Antibody Fv variants against phospholipase A2

The target is phospholipase A2 from Teleostei: MNTCVTVFFLAVGLSVVHSLDYRALHQFRAMILCMKPDSWPALDYADYGCYCGLGGSGNPVDELDRCCQVHDQCYSDAMQHPECWPILDNPYTEIYDYTCDEANKKLTCTSSNDECEMFICECDRKAAECFGISTWHPEHEHLPSDRCQ

The starting Fv, with VH and VL each numbered sequentially, is: VH: DVQLQESGPSLVKPSQTLSLTCSVTGDSITNKYWSWIRKFPGNRLEYMGYVGPGERTNYNPSLKSRISITRDTSKNQYYLDLNSVTTEDTATYYCANFSLKYWGQGTLVTVSA VL: DIVLTQSPATLSVTPGNSVSLSCRASQSVYQFLHWYQQKSHESPRLLIKYISQRESGIPSRFRGRGRGTRFRLSINSVETEDFGMYFCQQSHTELSTFGGGTKLEIK

A model of the two together, with the target as the first chain:
């Protein structure tokens, strides 16, 4: 495997995971909006703490950042299963089936999901519900990278 | 329940600045996005823009050089300023939350000499 | 930047009959398409969010469907209280846009 191919696979894998978190996976955005209907997830969580958005290292700076850390790991776990890659690579379609109970702030991944769909849906559900109970701290938006060591 | 209420003049002269206030009760404006919308005669709705956390704003490109949306978190209010108005700015103005579920009652602003 | 085109502009119906209103987007808005009702001298009222989810208190005769760029609002057995303006709205982009509206009036 030559250098260009190796770099491409590593960059695509990392870029796909982080690109899909908040801007490309429209179902996850809708889940967050179920919990926080007046937010804009692509702005609010795109560069927060050490783990919300692109990249991830160091200790989470607050509970919201820990939600993002767990979500990043959940997607990383899904990437260990190549059979789930077509779902992860298709951010513009309905990937899984879920319901939103906005009154009770409850998300449910339905039984119509297959094993991969259920896994990814549960990653997103847990993160969205975690975001819903976590305080957003303005001082942690655009956190300097030296705080994430 | 969130309640929004617009206030300001109902008549503005051409070339002046239209200034409106939205008073919000039942929720804090500090960590959320808040919208201004207007409805023209003939029932066309136009999203004007929003203000959010960190004083973040985004404006309809058709209004970008004339519009300013600001807020005062200590009063739980946010504001619309529209400069250099013409008769084409005659409309009913609404404030609303970002999901557009809660709307003020609307205030008709007429621009005429 | 996303244009929502509603048709027809006016729809005359006898109460008890069913109607369907159309909204077409110039590009995909995914699930971020919502429907509002506005009666004379009232503020817009959210009816349906995310294509098909009825807002609390909205009668079951209102139903939304669609995907991507093509959406419809159905009203089964129209009641006299249903007359007024209907708008679609997209929230896919930071700056929402609205359709031009459909006026539902008594025949």
């Amino acid at each position: 495997m030559n250098t260009c191919v190796t770099v491409f696979f590593l960059a695509v894998g990392l870029s796909v995971v982080h690109s899909l978190d908040y801007r490309a996976l429209h179902q996850f955005r809708a889940m967050i909006l179920c919990m926080k209907p007046d937010s804009w997830p692509a702005l609010d969580y795109a560069d927060y703490g050490c783990y919300c958005g692109l990249g991830g290292s160091g200790n989470p700076v607050d509970e919201l950042d820990r939600c993002c850390q767990v979500h990043d790991q959940c997607y990383s776990d899904a990437m260990q299963h190549p059979e789930c890659w077509p779902i992860l690579d298709n951010p513009y379609t309905e990937i899984y089936d879920y319901t939103c109970d906005e009154a009770n702030k409850k998300l449910t991944c339905t039984s119509s999901n297959d094993e991969c769909e259920m896994f990814i849906c549960e990653c997103d559900r847990k993160a969205a519900e975690c975001f819903g109970i976590s305080t957003w701290h303005p001082e942690h938006e655009h956190l300097p990278s030296d705080r994430c060591q | 329940d969130v309640q929004l209420q617009e206030s300001g003049p109902s008549l503005v002269k051409p070339s002046q600045t239209l200034s409106l206030t939205c008073s919000v009760t039942g929720d804090s404006i500090t960590n959320k996005y808040w919208s201004w919308i207007r409805k023209f005669p003939g029932n066309r709705l136009e999203y004007m823009g929003y203000v959010g956390p960190g004083e973040r704003t985004n404006y309809n490109p058709s209004l970008k050089s004339r519009i300013s949306i600001t807020r005062d978190t200590s009063k739980n209010q946010y504001y619309l300023d529209l400069n250099s108005v013409t008769t084409e700015d005659t409309a009913t103005y609404y404030c609303a939350n970002f999901s557009l579920k809660y709307w003020g009652q609307g205030t008709l602003v007429t621009v005429s000499a | 930047d996303i244009v929502l085109t509603q048709s027809p502009a006016t729809l005359s119906v006898t109460p008890g009959n069913s109607v369907s209103l159309s909204c077409r987007a110039s590009q995909s808005v995914y699930q971020f398409l919502h429907w509002y009702q506005q009666k004379s001298h009232e503020s817009p009222r959210l009816l349906i969010k995310y294509i098909s989810q009825r807002e609390s208190g909205i009668p079951s005769r209102f139903r939304g469907r669609g995907r991507g760029t093509r959406f419809r609002l159905s009203i089964n057995s129209v009641e006299t209280e249903d007359f007024g303006m209907y708008f679609c709205q997209q929230s896919h982009t930071e700056l929402s846009t609205f359709g031009g509206g459909t006026k539902l009036e008594i025949k």

Nothing here is measured: all structures and effects on binding are computed predictions.

Is binding to the target preserved in the VH R56Q variant? No, it is predicted to be greatly reduced. In the starting design, VH Arg56 in CDR-H2 rests against target Leu43 and forms a salt bridge with target Glu141. With glutamine there, the Fv cannot be reliably placed on the target. The shorter, neutral side chain cannot form a salt bridge, which probably contributes to the loss. The starting design stays.

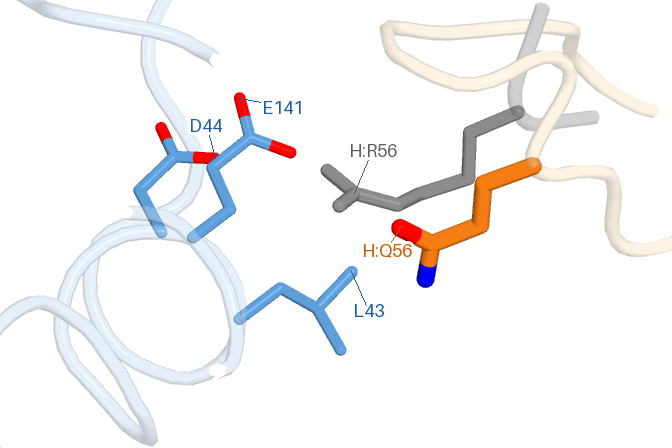
VH R56Q near target Leu43, Asp44 and Glu141, with the old side chain gray, the new one orange and target residues blue. These views use one predicted model apiece and draw its polar contacts as dashes; a bond that most other predictions lack is treated as absent in the text.

In which direction do VH Y33W, VL F32Y and VL S91G together push binding? Steeply downward, by prediction. VH Tyr33 in CDR-H1 lies against target Trp40 and hydrogen bonds to target Asp44. VL Phe32 in CDR-L1 covers target His26, Arg29 and Ala30, while the backbone of VL Ser91 in CDR-L3 bonds to that arginine. The variant has no dependable pose, so its contacts cannot show which change is responsible. None is kept.

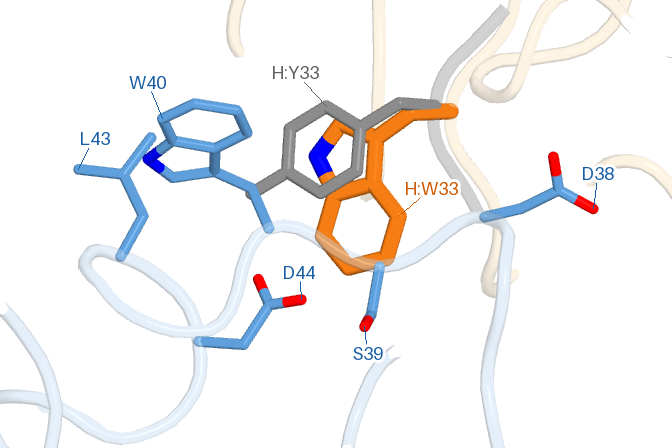
VH Y33W laid onto the earlier design's pose, near target Asp38, Trp40 and Asp44.

Tighter or looser binding after VH F98R? Tighter, the prediction says. VH Phe98 in CDR-H3 touches target Asp38, Ser39 and Trp40, and its backbone bonds to the aspartate. Arginine stays against target Asp38 and Trp40 without that bond. Elsewhere, VL Gln31 gains hydrogen bonds to target His26 and Tyr98, VL Ser91 loses its bond to target Arg29, and VH Asp27 comes near the like-charged target Asp38. A positive charge may suit this acidic spot, although no salt bridge appears. This becomes the best design so far.

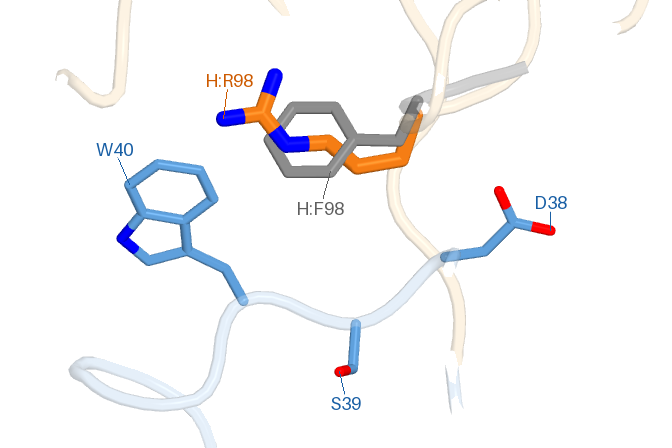
VH F98R with target Asp38, Ser39 and Trp40.

Is adding VH P53M worth pursuing for binding? Yes, the variant is expected to bind better. VH Pro53 in CDR-H2 touches target Trp136, and methionine keeps that contact while reaching target Asp44. The backbone bond from VH position 98 to target Asp38 returns, though hydrogen bonds from VH Asn31 to the target Trp136 backbone and from VL Gln31 to target Tyr98 disappear. The longer, flexible side chain plausibly fills the space better. VH P53M is carried forward alongside VH F98R.

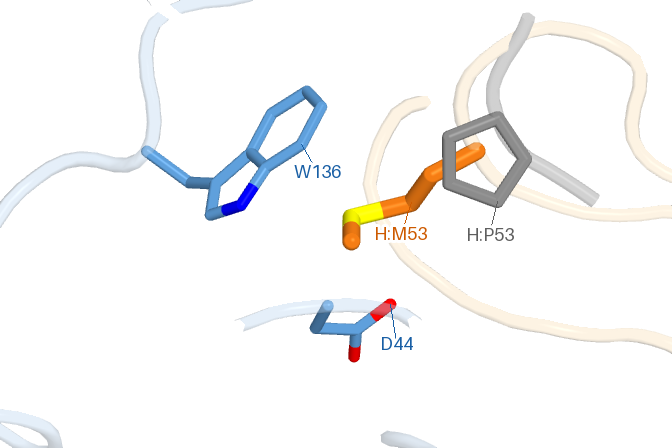
VH P53M with target Asp44 and Trp136.

Could VL F32Y on its own weaken the interaction with the target? Yes, it is predicted to weaken it. VL Phe32 lies across the target's helical residues His26, Arg29 and Ala30. Tyrosine adds a hydrogen bond to the target His26 backbone but stays packed only against the arginine. The new bond apparently does not repay the lost fit of the ring, so phenylalanine is retained.

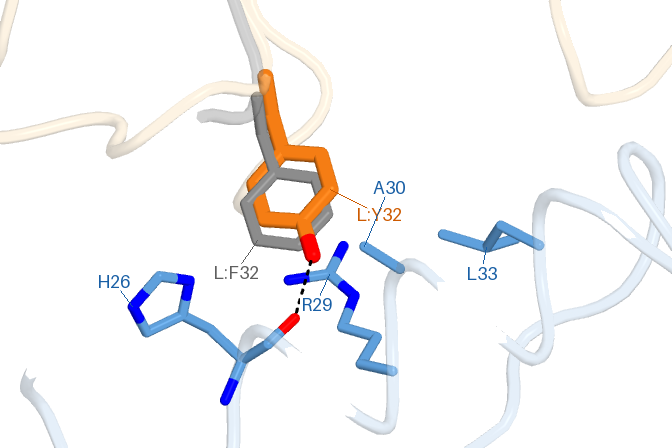
VL F32Y with target His26, Arg29, Ala30 and Leu33.

Does combining VH M53I, VL Y30N and VL E94D make the binder stick better? No, modelled binding is much worse. In the best design so far, VH Met53 touches target Asp44 and Trp136, VL Tyr30 in CDR-L1 meets target His26 and Tyr92, and VL Glu94 in CDR-L3 leans on target Trp40. Each replacement has a shorter reach, which might undo that packing, but no credible pose emerges to check this. All three are dropped.

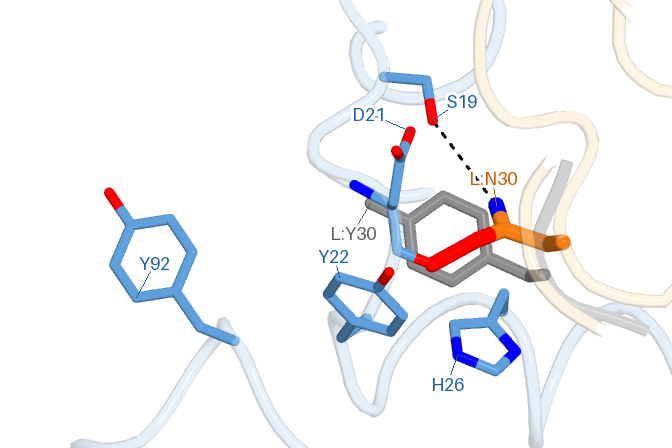
VL Y30N with target residues including Tyr22, His26 and Tyr92.

Is binding preserved in the variant with VH R98Q, VH S99T and VL Y30L? No, it is computed to fall sharply. VH Ser99 in CDR-H3 touches target Pro37 and bonds to target Asp38 through both backbone and side chain; threonine keeps only the proline contact. VH Gln98 also lets go of the aspartate, staying on target Trp40 and bonding to the target Ser39 backbone. VL Leu30 retains target His26 but loses target Tyr92.

VH Lys32 gains a salt bridge to target Asp38, while VH Tyr33 loses its backbone bond there. A disturbed grip on this aspartate is a likely cause, though no single substitution can be blamed. The variant is set aside.

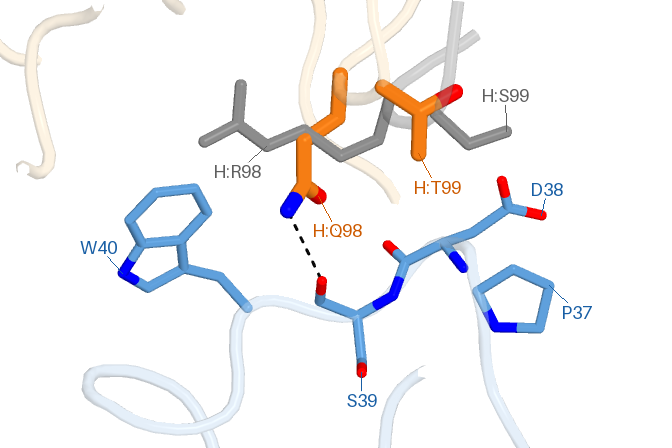
VH R98Q and VH S99T with target Pro37, Asp38, Ser39 and Trp40.

In which direction does VL T93Y push binding? Nowhere much; predicted binding stays about the same. VL Thr93 in CDR-L3 only grazes target Trp40, and tyrosine does likewise. The larger ring seems to find no extra surface to use, and threonine remains.

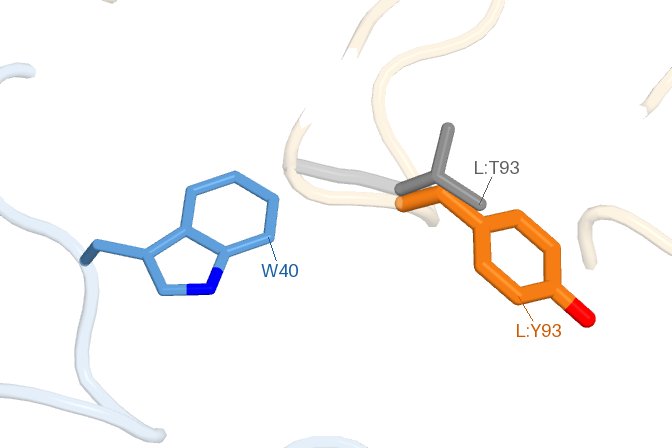
VL T93Y with target Trp40.

Tighter or looser binding after VH S99L? Far looser, as modelled. Leucine still meets target Pro37 but loses serine's hydrogen bonds to target Asp38. That aspartate also loses its bonds to the backbones of VH Tyr33 and VH Arg98 and its packing with VH Asn97, gaining a salt bridge with VH Lys32 instead. The added bulk probably shifts it out of a close-fitting network, and the salt bridge does not compensate. Serine is kept.

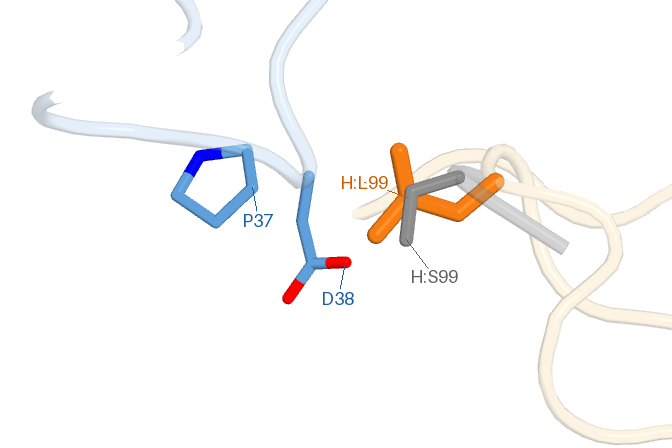
VH S99L with target Pro37 and Asp38.

Is the VH S99N variant worth pursuing for binding? No, it is expected to bind worse. Asparagine can form hydrogen bonds, yet here it only brushes target Pro37 and Asp38. The neighbouring contacts to the aspartate rearrange as they do with leucine, and VL Glu94 picks up target Leu43. The setback is milder, but polarity alone does not seem to replace serine's compact fit. Asparagine is not adopted.

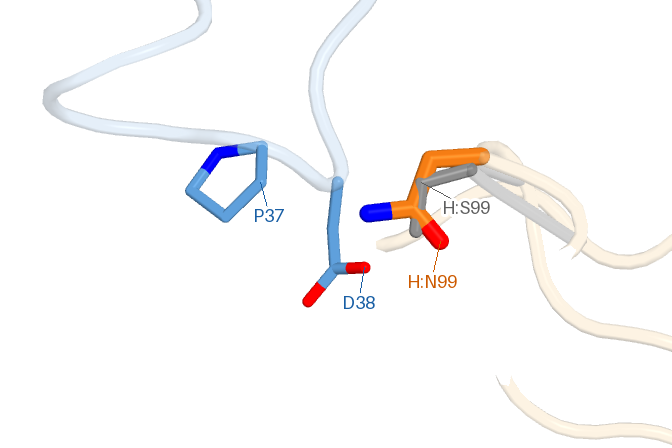
VH S99N with target Pro37 and Asp38.

Could VH R56N, VH N97Y and VL Y30Q together weaken the interaction? Yes, severe weakening is predicted. In the best design so far, VH Arg56 forms salt bridges with both target Asp44 and Glu141, VH Asn97 in CDR-H3 hydrogen bonds to target Asp38, and VL Tyr30 rests on target His26 and Tyr92. The lost charge, added bulk and lost ring could each matter, but the variant's placement is too uncertain to say. It is discarded.

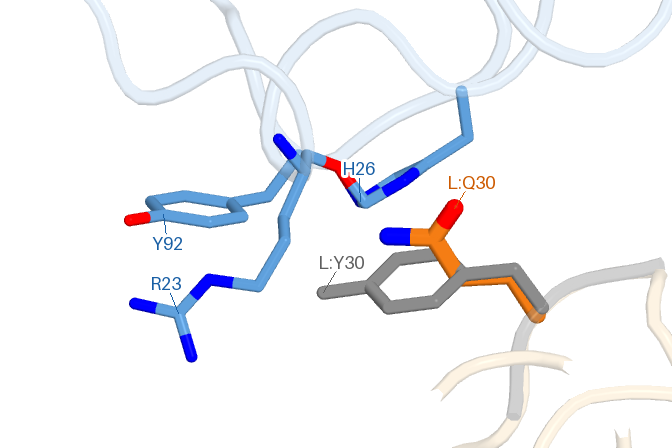
VL Y30Q laid onto the earlier design's pose, near target Arg23, His26 and Tyr92.

Does VH R56E make the binder stick better to the target? No, it makes computed binding much worse. Glutamate loses the salt bridges to target Asp44 and Glu141 and hardly reaches target Leu43. The backbone bonds from VH Tyr33 and VH Arg98 to target Asp38 also go, although VH Lys32 pairs with it. Repulsion may contribute, but neutral glutamine also fares badly, so losing arginine's charge and reach is the likelier common cause. Arginine stays.

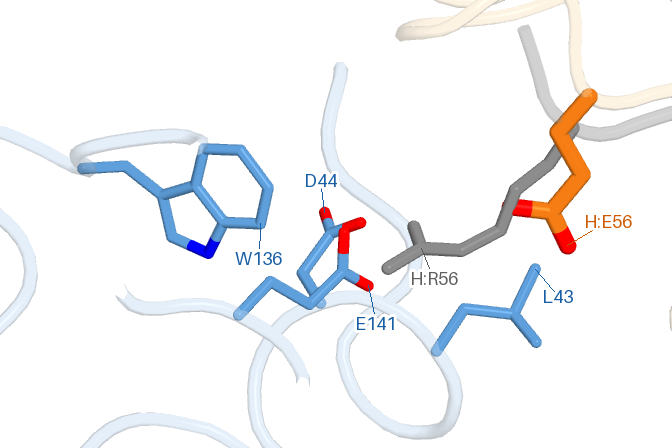
VH R56E with target Leu43, Asp44, Trp136 and Glu141.

Is binding to the target preserved in the VL S91R variant? No, a large reduction is predicted. Serine and arginine alike make only marginal contact with target Trp40, so the local contacts do not explain it. VH Tyr33 and VH Arg98 lose their backbone bonds to target Asp38, which suggests an indirect effect on how the Fv sits. The substitution is left out.

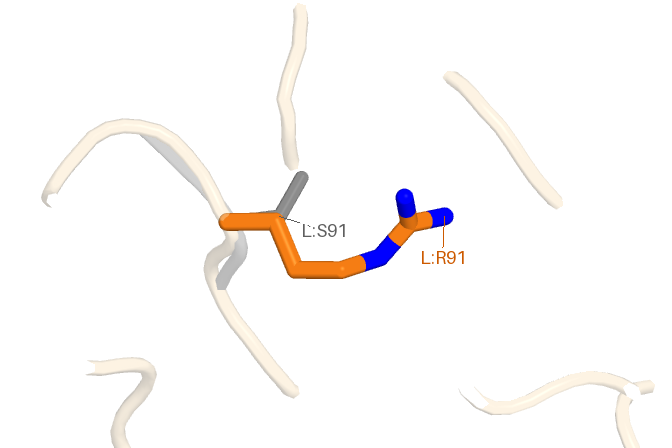
VL S91R, with no target residue close enough to be drawn.

In which direction do VH Y33R, VL F32H and VL E94L push binding? Strongly downward in the prediction, and the Fv takes a different pose. VH Tyr33 spans target Asp38, Ser39, Trp40, Leu43 and Asp44, whereas arginine forms salt bridges with target Asp114 and Glu117. VL His32 meets target Pro86 in place of the helix, and VL Leu94 leaves target Trp40 to skim target Ile87 and Leu88. These contacts appear to be a poor trade for the original site, and the best design so far is unchanged.

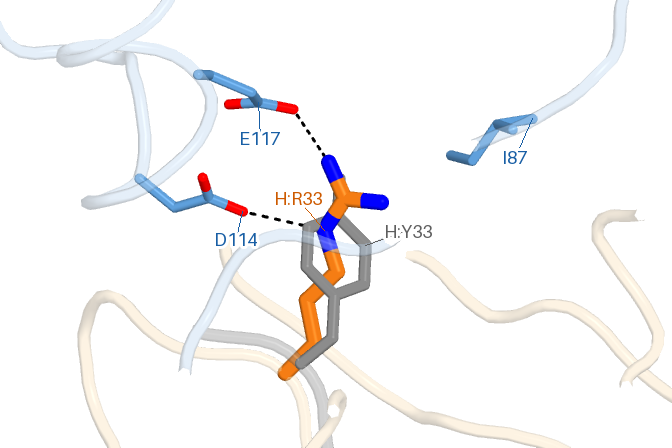
VH Y33R near target Ile87, Asp114 and Glu117, with the earlier binder laid onto the variant's pose.

Tighter or looser binding after VH S99Q? Much looser, by prediction. Glutamine touches target Pro37 but makes none of serine's bonds to target Asp38, and VH Tyr33 and VH Asn97 lose their hydrogen bonds to it too. A salt bridge from VH Lys32 to that aspartate and a bond from VH Arg98 to the target Ser39 backbone do not make up the difference. Again the site seems too tight for a larger residue, and serine remains.

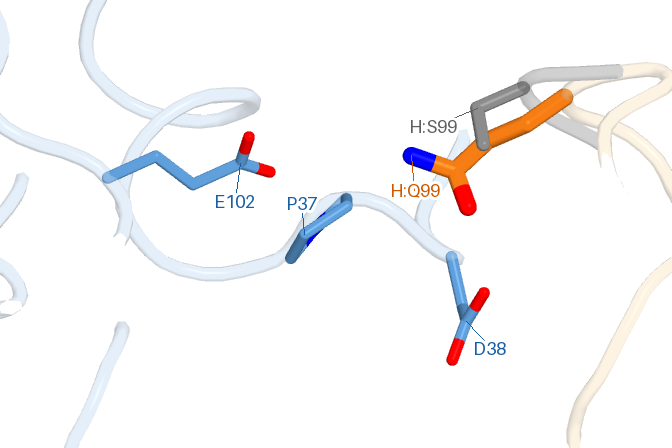
VH S99Q with target Pro37, Asp38 and Glu102.

Is the variant with VH R56T, VL Y50L and VL E94L worth pursuing? No, it is modelled to bind far worse. It replaces VH Arg56, the partner of target Asp44 and Glu141; VL Tyr50 in CDR-L2, which just reaches target Leu33; and VL Glu94, which adjoins target Trp40. No trustworthy pose results. The single substitutions at VH Arg56 make its loss a strong suspect, without clearing the other two. None is carried forward.

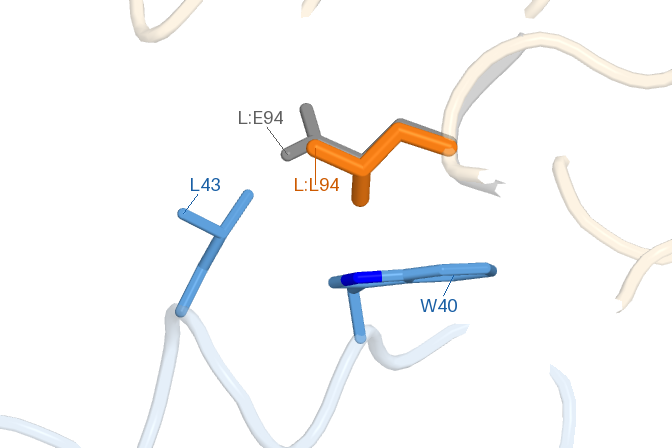
VL E94L laid onto the earlier design's pose, near target Trp40 and Leu43.

Could VH G54S, VL Q31M and VL S91D together weaken the interaction? Unlikely; they are predicted to strengthen it. VH Gly54 in CDR-H2 has no consistent target contact, whereas serine hydrogen bonds to target Glu141. In CDR-L1, VL Met31 gives up glutamine's bond to the target His26 backbone but adds target Gln27 to its packing on target His26 and Ala30. VL Asp91, like serine, only grazes target Trp40.

VH Arg98 now bonds to the backbones of target Pro37 and Ser39, while VH Ser99 loses its packing on the proline. The added bonds and broader helix contact may explain the gain, but no substitution can be credited alone. All three are kept.

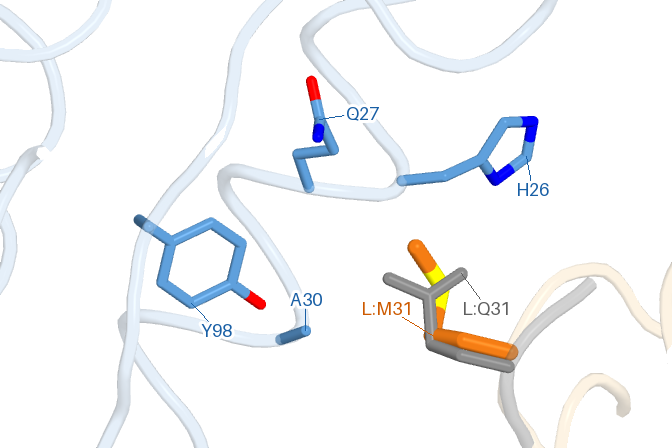
VL Q31M with target His26, Gln27, Ala30 and Tyr98.

Which design is best overall? It carries VH P53M, G54S and F98R with VL Q31M and S91D. It is predicted to bind far better than the start, and its interface is modelled with confidence.

Its sequence is: VH: DVQLQESGPSLVKPSQTLSLTCSVTGDSITNKYWSWIRKFPGNRLEYMGYVGMSERTNYNPSLKSRISITRDTSKNQYYLDLNSVTTEDTATYYCANRSLKYWGQGTLVTVSA VL: DIVLTQSPATLSVTPGNSVSLSCRASQSVYMFLHWYQQKSHESPRLLIKYISQRESGIPSRFRGRGRGTRFRLSINSVETEDFGMYFCQQDHTELSTFGGGTKLEIK

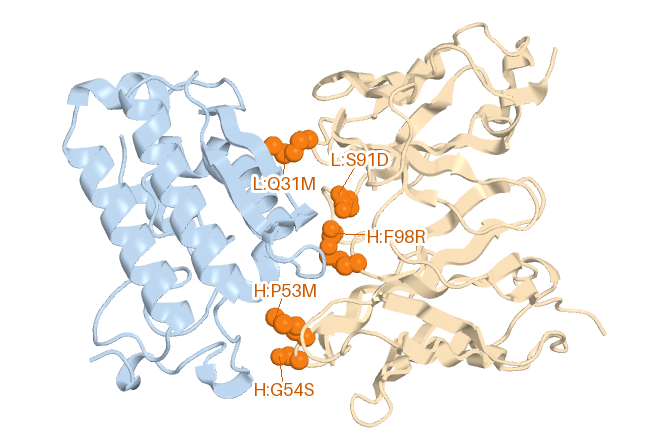
The whole final complex, with the target pale blue, the binder pale orange and side chains that differ from the start as orange spheres.

What does this target want from a binder? The predictions favor a close hydrogen-bonding fit around target Asp38, supplied by the VH Tyr33 backbone, VH Asn97 and a small serine at VH 99. Arginine is preferred to phenylalanine at VH 98, along the same target loop. Near target Asp44 and Glu141, they favor the long, positive VH Arg56, with flexible VH Met53 reaching target Trp136. On the helix bearing target His26 and Ala30, phenylalanine is preferred to tyrosine at VL 32. VH Ser54, VL Met31 and VL Asp91 are supported only as a set.

The predictions argue against enlarging VH Ser99, removing or reversing the charge of VH Arg56, and placing arginine at VL 91. VH Tyr33, VH Asn97, VL Tyr30 and VL Glu94 are sensible to keep, though they are only ever changed in combinations. Throughout, a new salt bridge or hydrogen bond is no guarantee of better predicted binding when the surrounding fit is lost.